Biochemist: The target is a sulfurtransferase from Bacillales, possibly just one domain of it: MNYQVLLYYKYTTIDDPEQFAQDHLAFCKAHHLKGRILVSTEGINGTLSGTKEETEQYMAHMHADERFKDMVFKIDEAERTCF

The starting design is a 94-residue minibinder: QESALEFARKQLRAFAKGGSVPIILEEPESDEEARRWIRERAGGRLSSEEVRLLISIMELIRAAAEQDEGDAEEAREIAEEVVEERIRRILARQ

The two are predicted to dock like this:
Amino acid sequence: MNYQVLLYYKYTTIDDPEQFAQDHLAFCKAHHLKGRILVSTEGINGTLSGTKEETEQYMAHMHADERFKDMVFKIDEAERTCF
Amino acid sequence: QESALEFARKQLRAFAKGGSVPIILEEPESDEEARRWIRERAGGRLSSEEVRLLISIMELIRAAAEQDEGDAEEAREIAEEVVEERIRRILARQ
Repeated sequence: MNYQVLLYYKYTTIDDPEQFAQDHLAFCKAHHLKGRILVSTEGINGTLSGTKEETEQYMAHMHADERFKDMVFKIDEAERTCF
Repeated sequence: QESALEFARKQLRAFAKGGSVPIILEEPESDEEARRWIRERAGGRLSSEEVRLLISIMELIRAAAEQDEGDAEEAREIAEEVVEERIRRILARQ
């Protein structure tokens, strides 16, 4: 029932945005995350939703990456709905 | 100081030129006004997948405005600018 919506952005260098996007898509699908993300050589921004466990897994995944280790997430509570 | 909306604008200008890579994990919400707006500019020459992508990008811009309590009208203007440019690029390749 209770879902969280993450909003975030980070300026950072991403050398191969297409490869990053492919890997990131696979991670998000495996963790049942929904939303939209843009990736470029200049950074990343996105909106993702999932259960609290799923969003916590995403944030931990991102914080484990040196490029995103200090990324700040805005977290909103939400009822489950279609995105 | 730069906001989520200003960062999103830069990413979306890159998207319009083919420089940023979208990751879309869900279908966009039905948005008849956005769909009609796109149709008017593209004359029906876009695939349904392309239309869904553009609507998803408009949704991303709206979310970025909400992140920093940004101006919804400014977010709409950014979305229209970016989507129109992307439409022109897609049609130019046809």

Where do they meet?

Structural biologist: The binder's Val21, Ile23 and Leu25 form backbone hydrogen bonds along the target strand from Gly35 to Val39, and their side chains rest on a neighboring target helix. The binder's first helix lies by the target's Tyr9, Tyr11 and Asn45, and its third helix crosses the target's Arg36 and Leu38. All structures and binding outcomes here are computed, not measured.

Biochemist: The first round puts leucine in place of Ala14, a first-helix residue with no steady target contact. What happens?

Structural biologist: Predicted affinity is higher, and this becomes the current lead. Leucine grazes the target's Ser40, while the binder's Gln11 now packs against target Leu38. The larger side chain may fill out the edge of the interface.

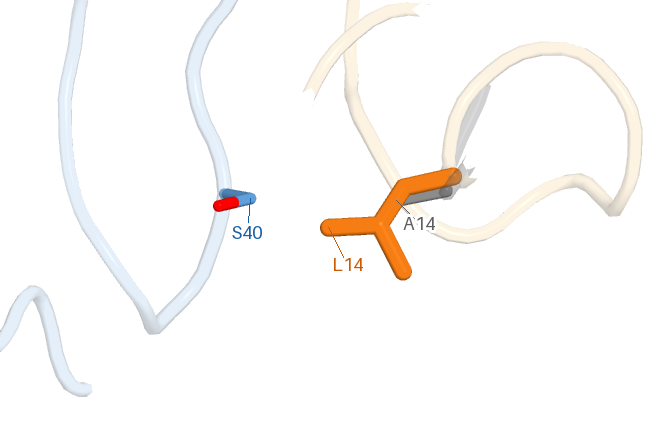
Leucine in place of Ala14 near target Ser40, with the old side chain gray, the new one orange and the target blue. These views use one predicted model apiece and draw its polar contacts as dashes; the text goes by what most predictions agree on, which may be fewer bonds.

Biochemist: And valine in place of Ile24, the strand residue resting on the target's Arg36?

Structural biologist: The modelled interaction gets much weaker. Valine only brushes the target's Leu25 and Gly35, and the binder's Glu26 loses packing against target Gly35 and Arg36. Isoleucine's extra carbon probably helps seat this stretch.

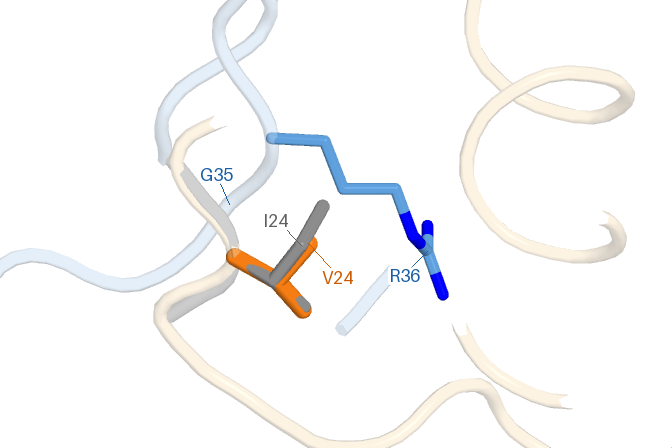
Valine in place of Ile24, with target Gly35 and Arg36.

Biochemist: What about arginine in place of Lys10, which makes slight contact with the target's Tyr11 from the first helix?

Structural biologist: Predicted affinity is about the same, so lysine stays. Arginine packs against and hydrogen-bonds to that tyrosine, and forms a salt bridge with target Glu42. Competition from water may make those polar contacts worth little.

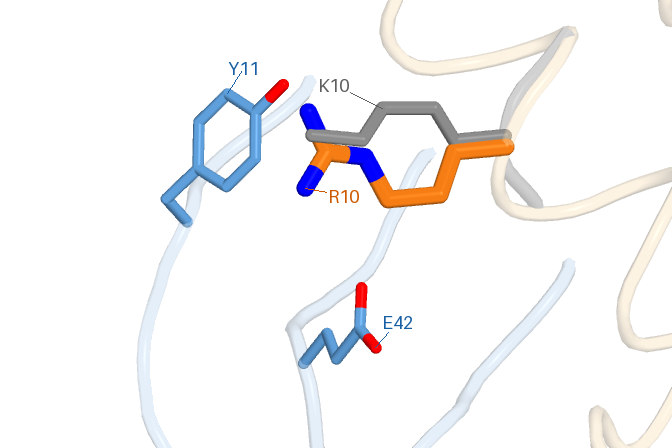
Arginine in place of Lys10, with target Tyr11 and Glu42.

Biochemist: Back at the strand position against target Arg36, how does threonine in place of Ile24 fare?

Structural biologist: It is a poorer predicted binder. Threonine only skims the target's Leu25, Gly35 and Arg36, and new salt bridges elsewhere do not compensate. Like valine, it keeps isoleucine's branching but shortens the side chain, which suggests that reach matters.

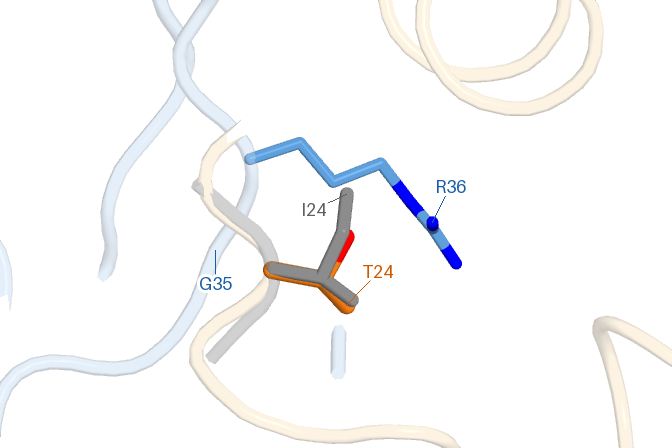
Threonine in place of Ile24, with target Gly35 and Arg36.

Biochemist: Next is glycine in place of Asp68, in the third helix, just touching the target's Tyr9.

Structural biologist: Predicted affinity is far lower. Glycine grazes target Lys74, and packing is lost at the binder's Gln11, Ile24 and Leu25. Glycine's flexibility may loosen the helix and shift the whole binder.

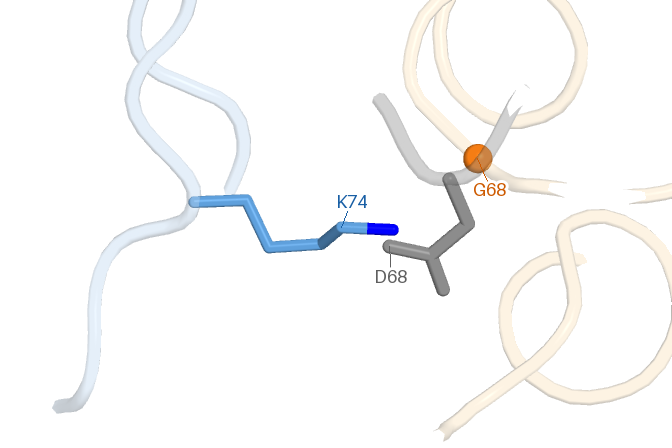
Glycine in place of Asp68 near target Lys74, with the old binder laid onto the new pose.

Biochemist: What does alanine in place of Val51 do? That third-helix valine has no steady contact with the target.

Structural biologist: It makes a much poorer predicted binder. Alanine has none either, but the binder's Leu12 and Phe15 lose their packing on target Leu38. Valine may support the fold that positions them.

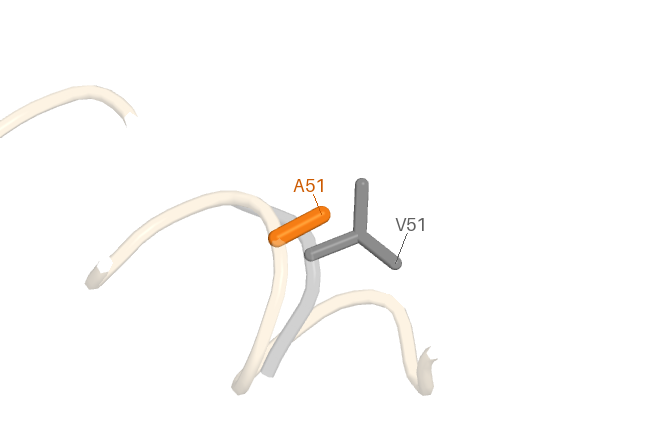
Alanine in place of Val51, with no target residue close enough to draw.

Biochemist: Consider phenylalanine in place of Ile23. This strand residue packs against the target's Ala21, His24, Leu25 and Ile37, and pairs with the backbone of Ile37.

Structural biologist: The modelled interaction gets far weaker. Phenylalanine lies on target Leu38 instead, without the backbone pairing, and the binder's Gln11 loses hydrogen bonds. The ring is probably too bulky for the groove between the target's helix and strand.

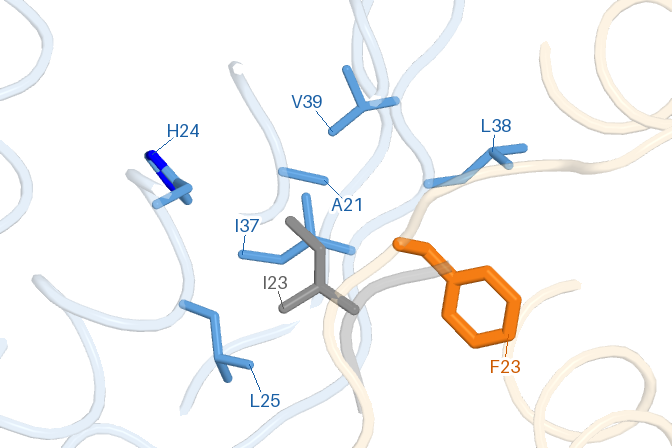
Phenylalanine in place of Ile23, with target Ala21, His24, Leu25, Ile37, Leu38 and Val39.

Biochemist: And tryptophan in place of Ala63, where the third helix meets the target's Thr47?

Structural biologist: Predicted affinity is much lower. Tryptophan adds contact with the target's Val5 and Phe83, but the binder's Phe7, Gln11 and Glu26 each lose some packing. Its bulk may prop the surfaces apart.

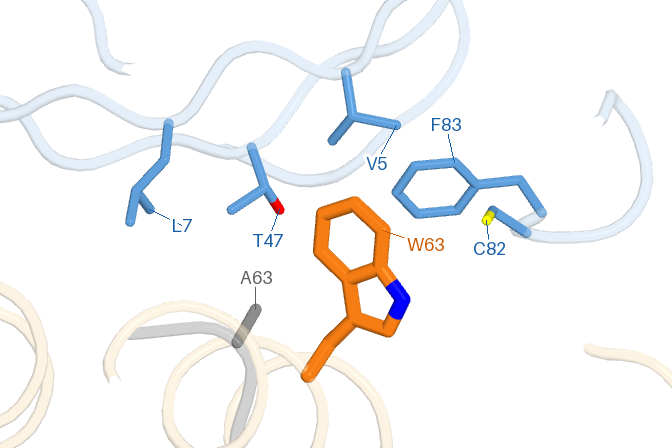
Tryptophan in place of Ala63, with target Val5, Leu7, Thr47, Cys82 and Phe83.

Biochemist: This round combines leucine in place of Ser20 with proline in place of Ile24. The loop serine skims the target's Leu38, Val39 and Ser40, and the isoleucine rests on target Arg36.

Structural biologist: The pair gives a poorer predicted binder. Leucine makes the same light contacts, proline packs against target Leu25, and the binder's Gln11 loses its hydrogen bond to target Ser40. Proline suits strands badly, but either replacement could be responsible.

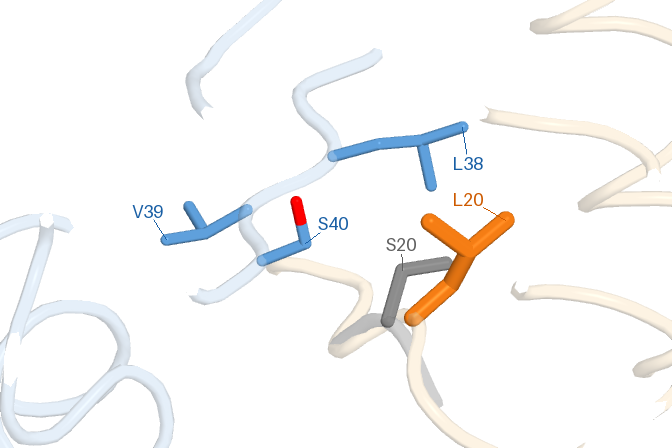
Leucine in place of Ser20, with target Leu38, Val39 and Ser40.

Biochemist: Now take alanine in place of Leu25 and glycine in place of Leu60. The binder's Leu25 packs against the target's Leu25, Cys28, Lys34 and Gly35. Leu60, in the third helix, covers target Arg36, Ile37 and Leu38.

Structural biologist: Predicted affinity is far lower, and the binder cannot be placed reliably, so there are no new contacts to interpret. Removing so much hydrophobic surface is the likely cause, though each leucine's share is unknown.

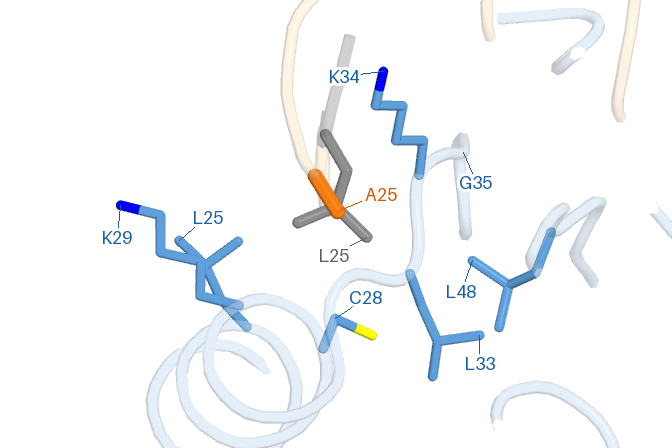
Alanine in place of the binder's Leu25, with target Leu25, Cys28, Lys29, Leu33, Lys34, Gly35 and Leu48.

Biochemist: What about isoleucine in place of Glu2? Near the binder's N-terminus, it hydrogen-bonds to target Tyr9 through its backbone, and both packs against and hydrogen-bonds to target Tyr11.

Structural biologist: The modelled interaction gets much weaker. Isoleucine keeps all of that except the hydrogen bond to Tyr11, while the binder's Gln11 and distant Glu26 lose packing. The local change does not readily explain so large a drop.

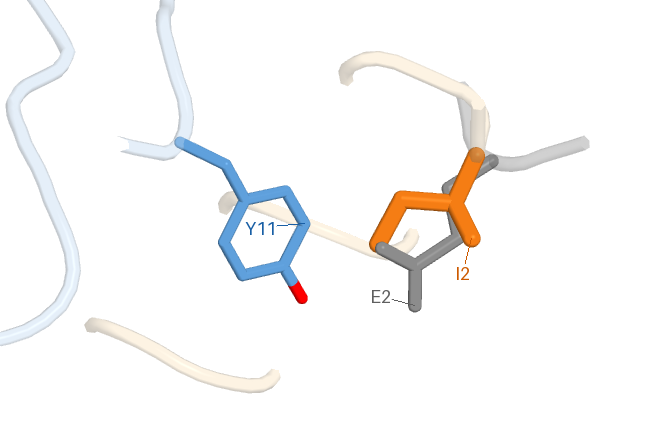
Isoleucine in place of Glu2, with target Tyr11.

Biochemist: And alanine in place of Ser20, the loop residue lightly touching the target's Leu38, Val39 and Ser40?

Structural biologist: That is a better predicted binder, and it becomes the current lead. Alanine makes the same light contacts, and the binder's Ile24 even eases off target Arg36, so the contacts do not explain the gain. Perhaps a methyl group is easier to shield from water here than a hydroxyl.

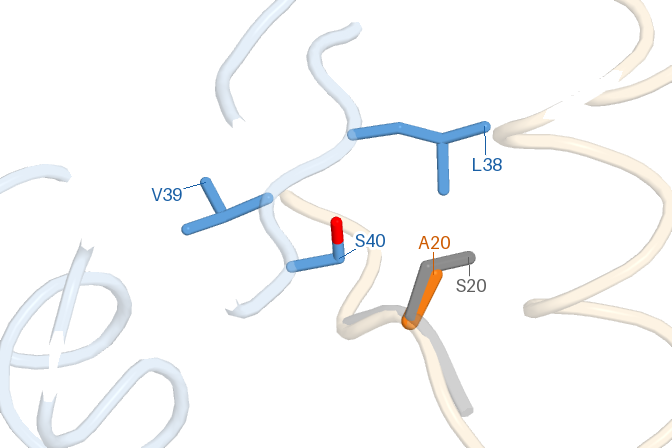
Alanine in place of Ser20, with target Leu38, Val39 and Ser40.

Biochemist: Then comes arginine in place of Lys10, together with arginine in place of Gly19. The lysine grazes target Tyr11, and the loop glycine grazes target Ser40.

Structural biologist: Predicted affinity is higher, and both are carried forward. Arg10 packs against Tyr11 and forms a salt bridge with target Glu42, while Arg19 only brushes Ser40. The binder's Glu2 lets go of Tyr11. Added positive charge may suit this patch, but Arg10 alone made little difference on an earlier lead and Arg19 is never tried alone, so neither can take the credit.

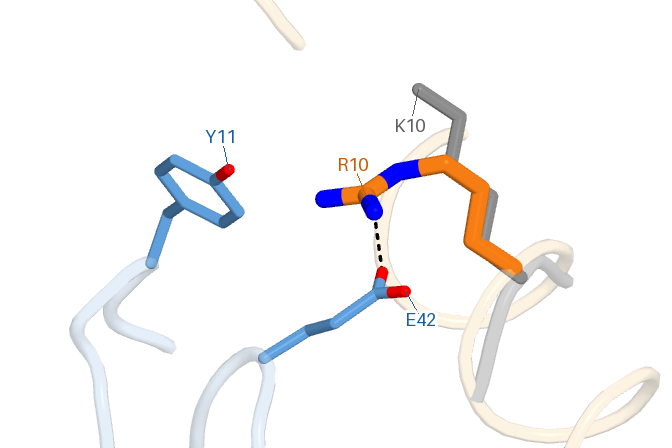
Arginine in place of Lys10, with target Tyr11 and Glu42.

Biochemist: How about alanine in place of Leu12, which in the current lead makes only slight contact with target Leu38 from the first helix?

Structural biologist: The modelled interaction gets stronger, and alanine is kept. It too only grazes Leu38, but the binder's Ile57 and Leu60 now pack against that residue, and Leu60 reaches target Gly46. A smaller side chain may let the third helix settle closer.

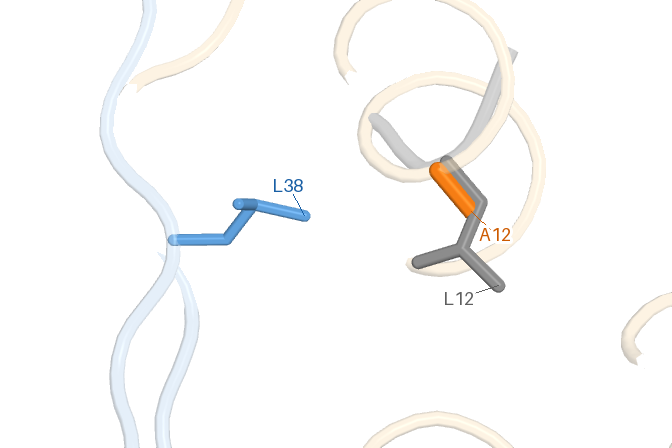
Alanine in place of Leu12, with target Leu38.

Biochemist: Another round pairs valine in place of Ile24 with histidine in place of Gln67. The isoleucine now skims the target's Leu25, Gly35 and Arg36. The third-helix glutamine packs against target Leu7, Tyr9 and Lys74.

Structural biologist: Predicted affinity is lower. Histidine keeps those partners, but valine brushes only Gly35, and the binder's Leu25 and Glu26 lose contacts with that glycine. This resembles the earlier valine result, which points toward position 24 without clearing histidine.

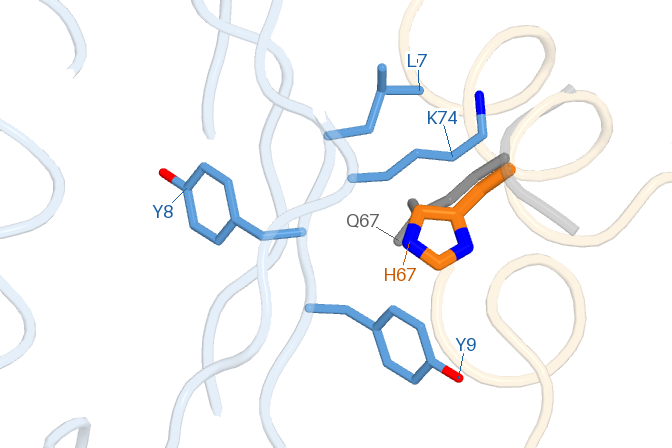
Histidine in place of Gln67, with target Leu7, Tyr8, Tyr9 and Lys74.

Biochemist: What of methionine in place of Glu2, with glutamate in place of Lys17? Glu2 now has just its backbone hydrogen bond to target Tyr9, and Lys17, in the first helix, has no steady target contact.

Structural biologist: The modelled interaction is essentially unchanged, so the current lead stays. Methionine keeps the backbone bond, and Glu17 makes no steady contact. Unless the effects cancel, position 2 need not be acidic. The earlier trouble with isoleucine may reflect its branched shape.

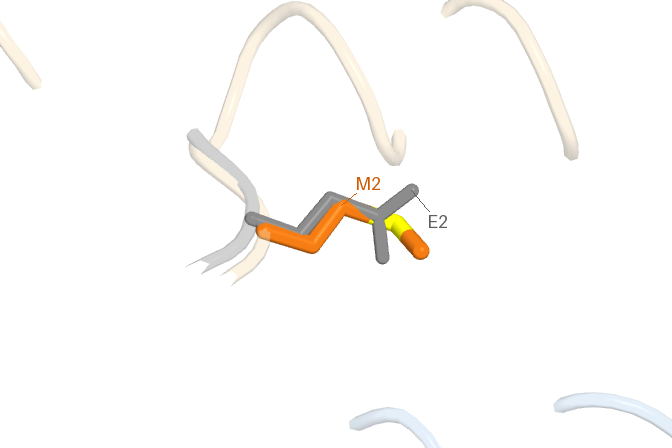
Methionine in place of Glu2, with no target residue close enough to draw.

Biochemist: And alanine in place of Ser56, a third-helix residue just touching the target's Arg36?

Structural biologist: It is a poorer predicted binder. Alanine still grazes Arg36, but the binder's Glu26 loses packing on it and a hydrogen bond to target Gly35, despite gaining a salt bridge with target Lys34. The serine hydroxyl may help organize this polar cluster.

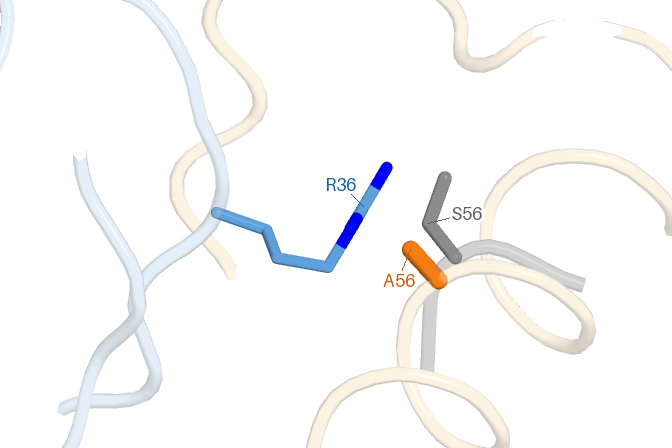
Alanine in place of Ser56, with target Arg36.

Biochemist: What about phenylalanine in place of Glu59, which packs against target Arg36 from the third helix and forms a salt bridge with it?

Structural biologist: Predicted affinity is lower. The ring keeps the packing but cannot form the salt bridge, which suggests that this arginine prefers an acidic partner.

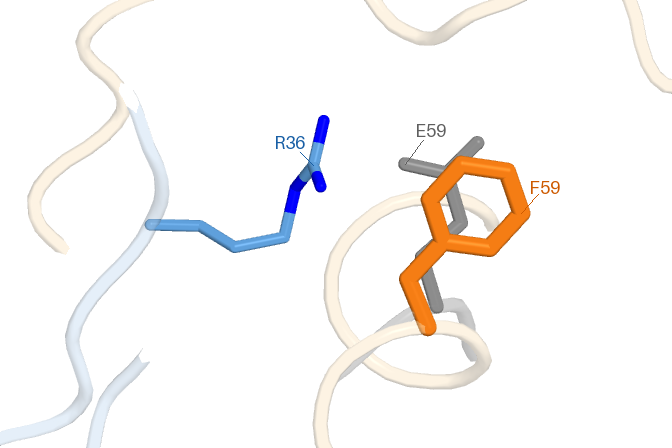
Phenylalanine in place of Glu59, with target Arg36.

Biochemist: Which design comes out best overall?

Structural biologist: The one carrying Arg10, Ala12, Leu14, Arg19 and Ala20. It is a far better predicted binder than the start, with a confidently modelled interface: QESALEFARRQARLFAKGRAVPIILEEPESDEEARRWIRERAGGRLSSEEVRLLISIMELIRAAAEQDEGDAEEAREIAEEVVEERIRRILARQ

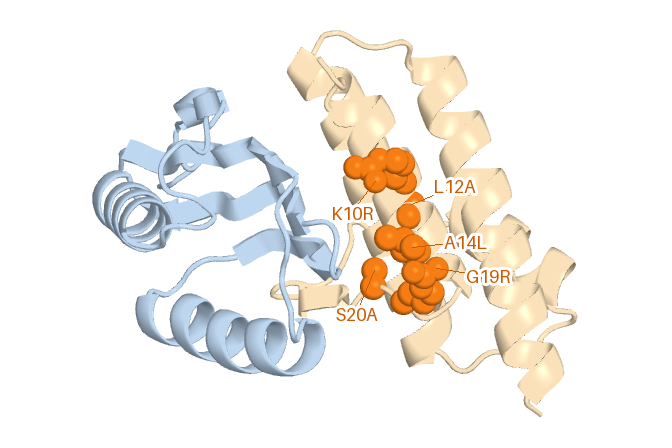
The final complex, with the target pale blue, the binder pale orange and side chains that differ from the start as orange spheres.

Biochemist: So what does this target want from a binder?

Structural biologist: The predictions favor backbone pairing along the target's Gly35 to Val39, with aliphatic side chains at binder positions 21, 23 and 25 against the adjacent helix, and isoleucine at 24. Target Arg36 is met by the binder's acidic Glu26 and Glu59, with Ser56 nearby. Target Leu38 is covered by the binder's hydrophobic Phe15, Ile57 and Leu60.

The binder's Phe7 and Gln67 pack around target Tyr9, and its Gln11 supplies hydrogen bonds to target Leu38, Ser40, Gly43 and Asn45. At the edges, the predictions favor alanine at binder positions 12 and 20, leucine at 14, and arginines at 10 and 19 as a pair.

They disfavor large rings at binder positions 23 and 63, shorter side chains at 24, isoleucine at 2, losing the acid at 59, and stripping both leucines at 25 and 60. They also favor keeping the binder's Val51 and Asp68, which have little or no contact with the target but may hold the binding surface in shape.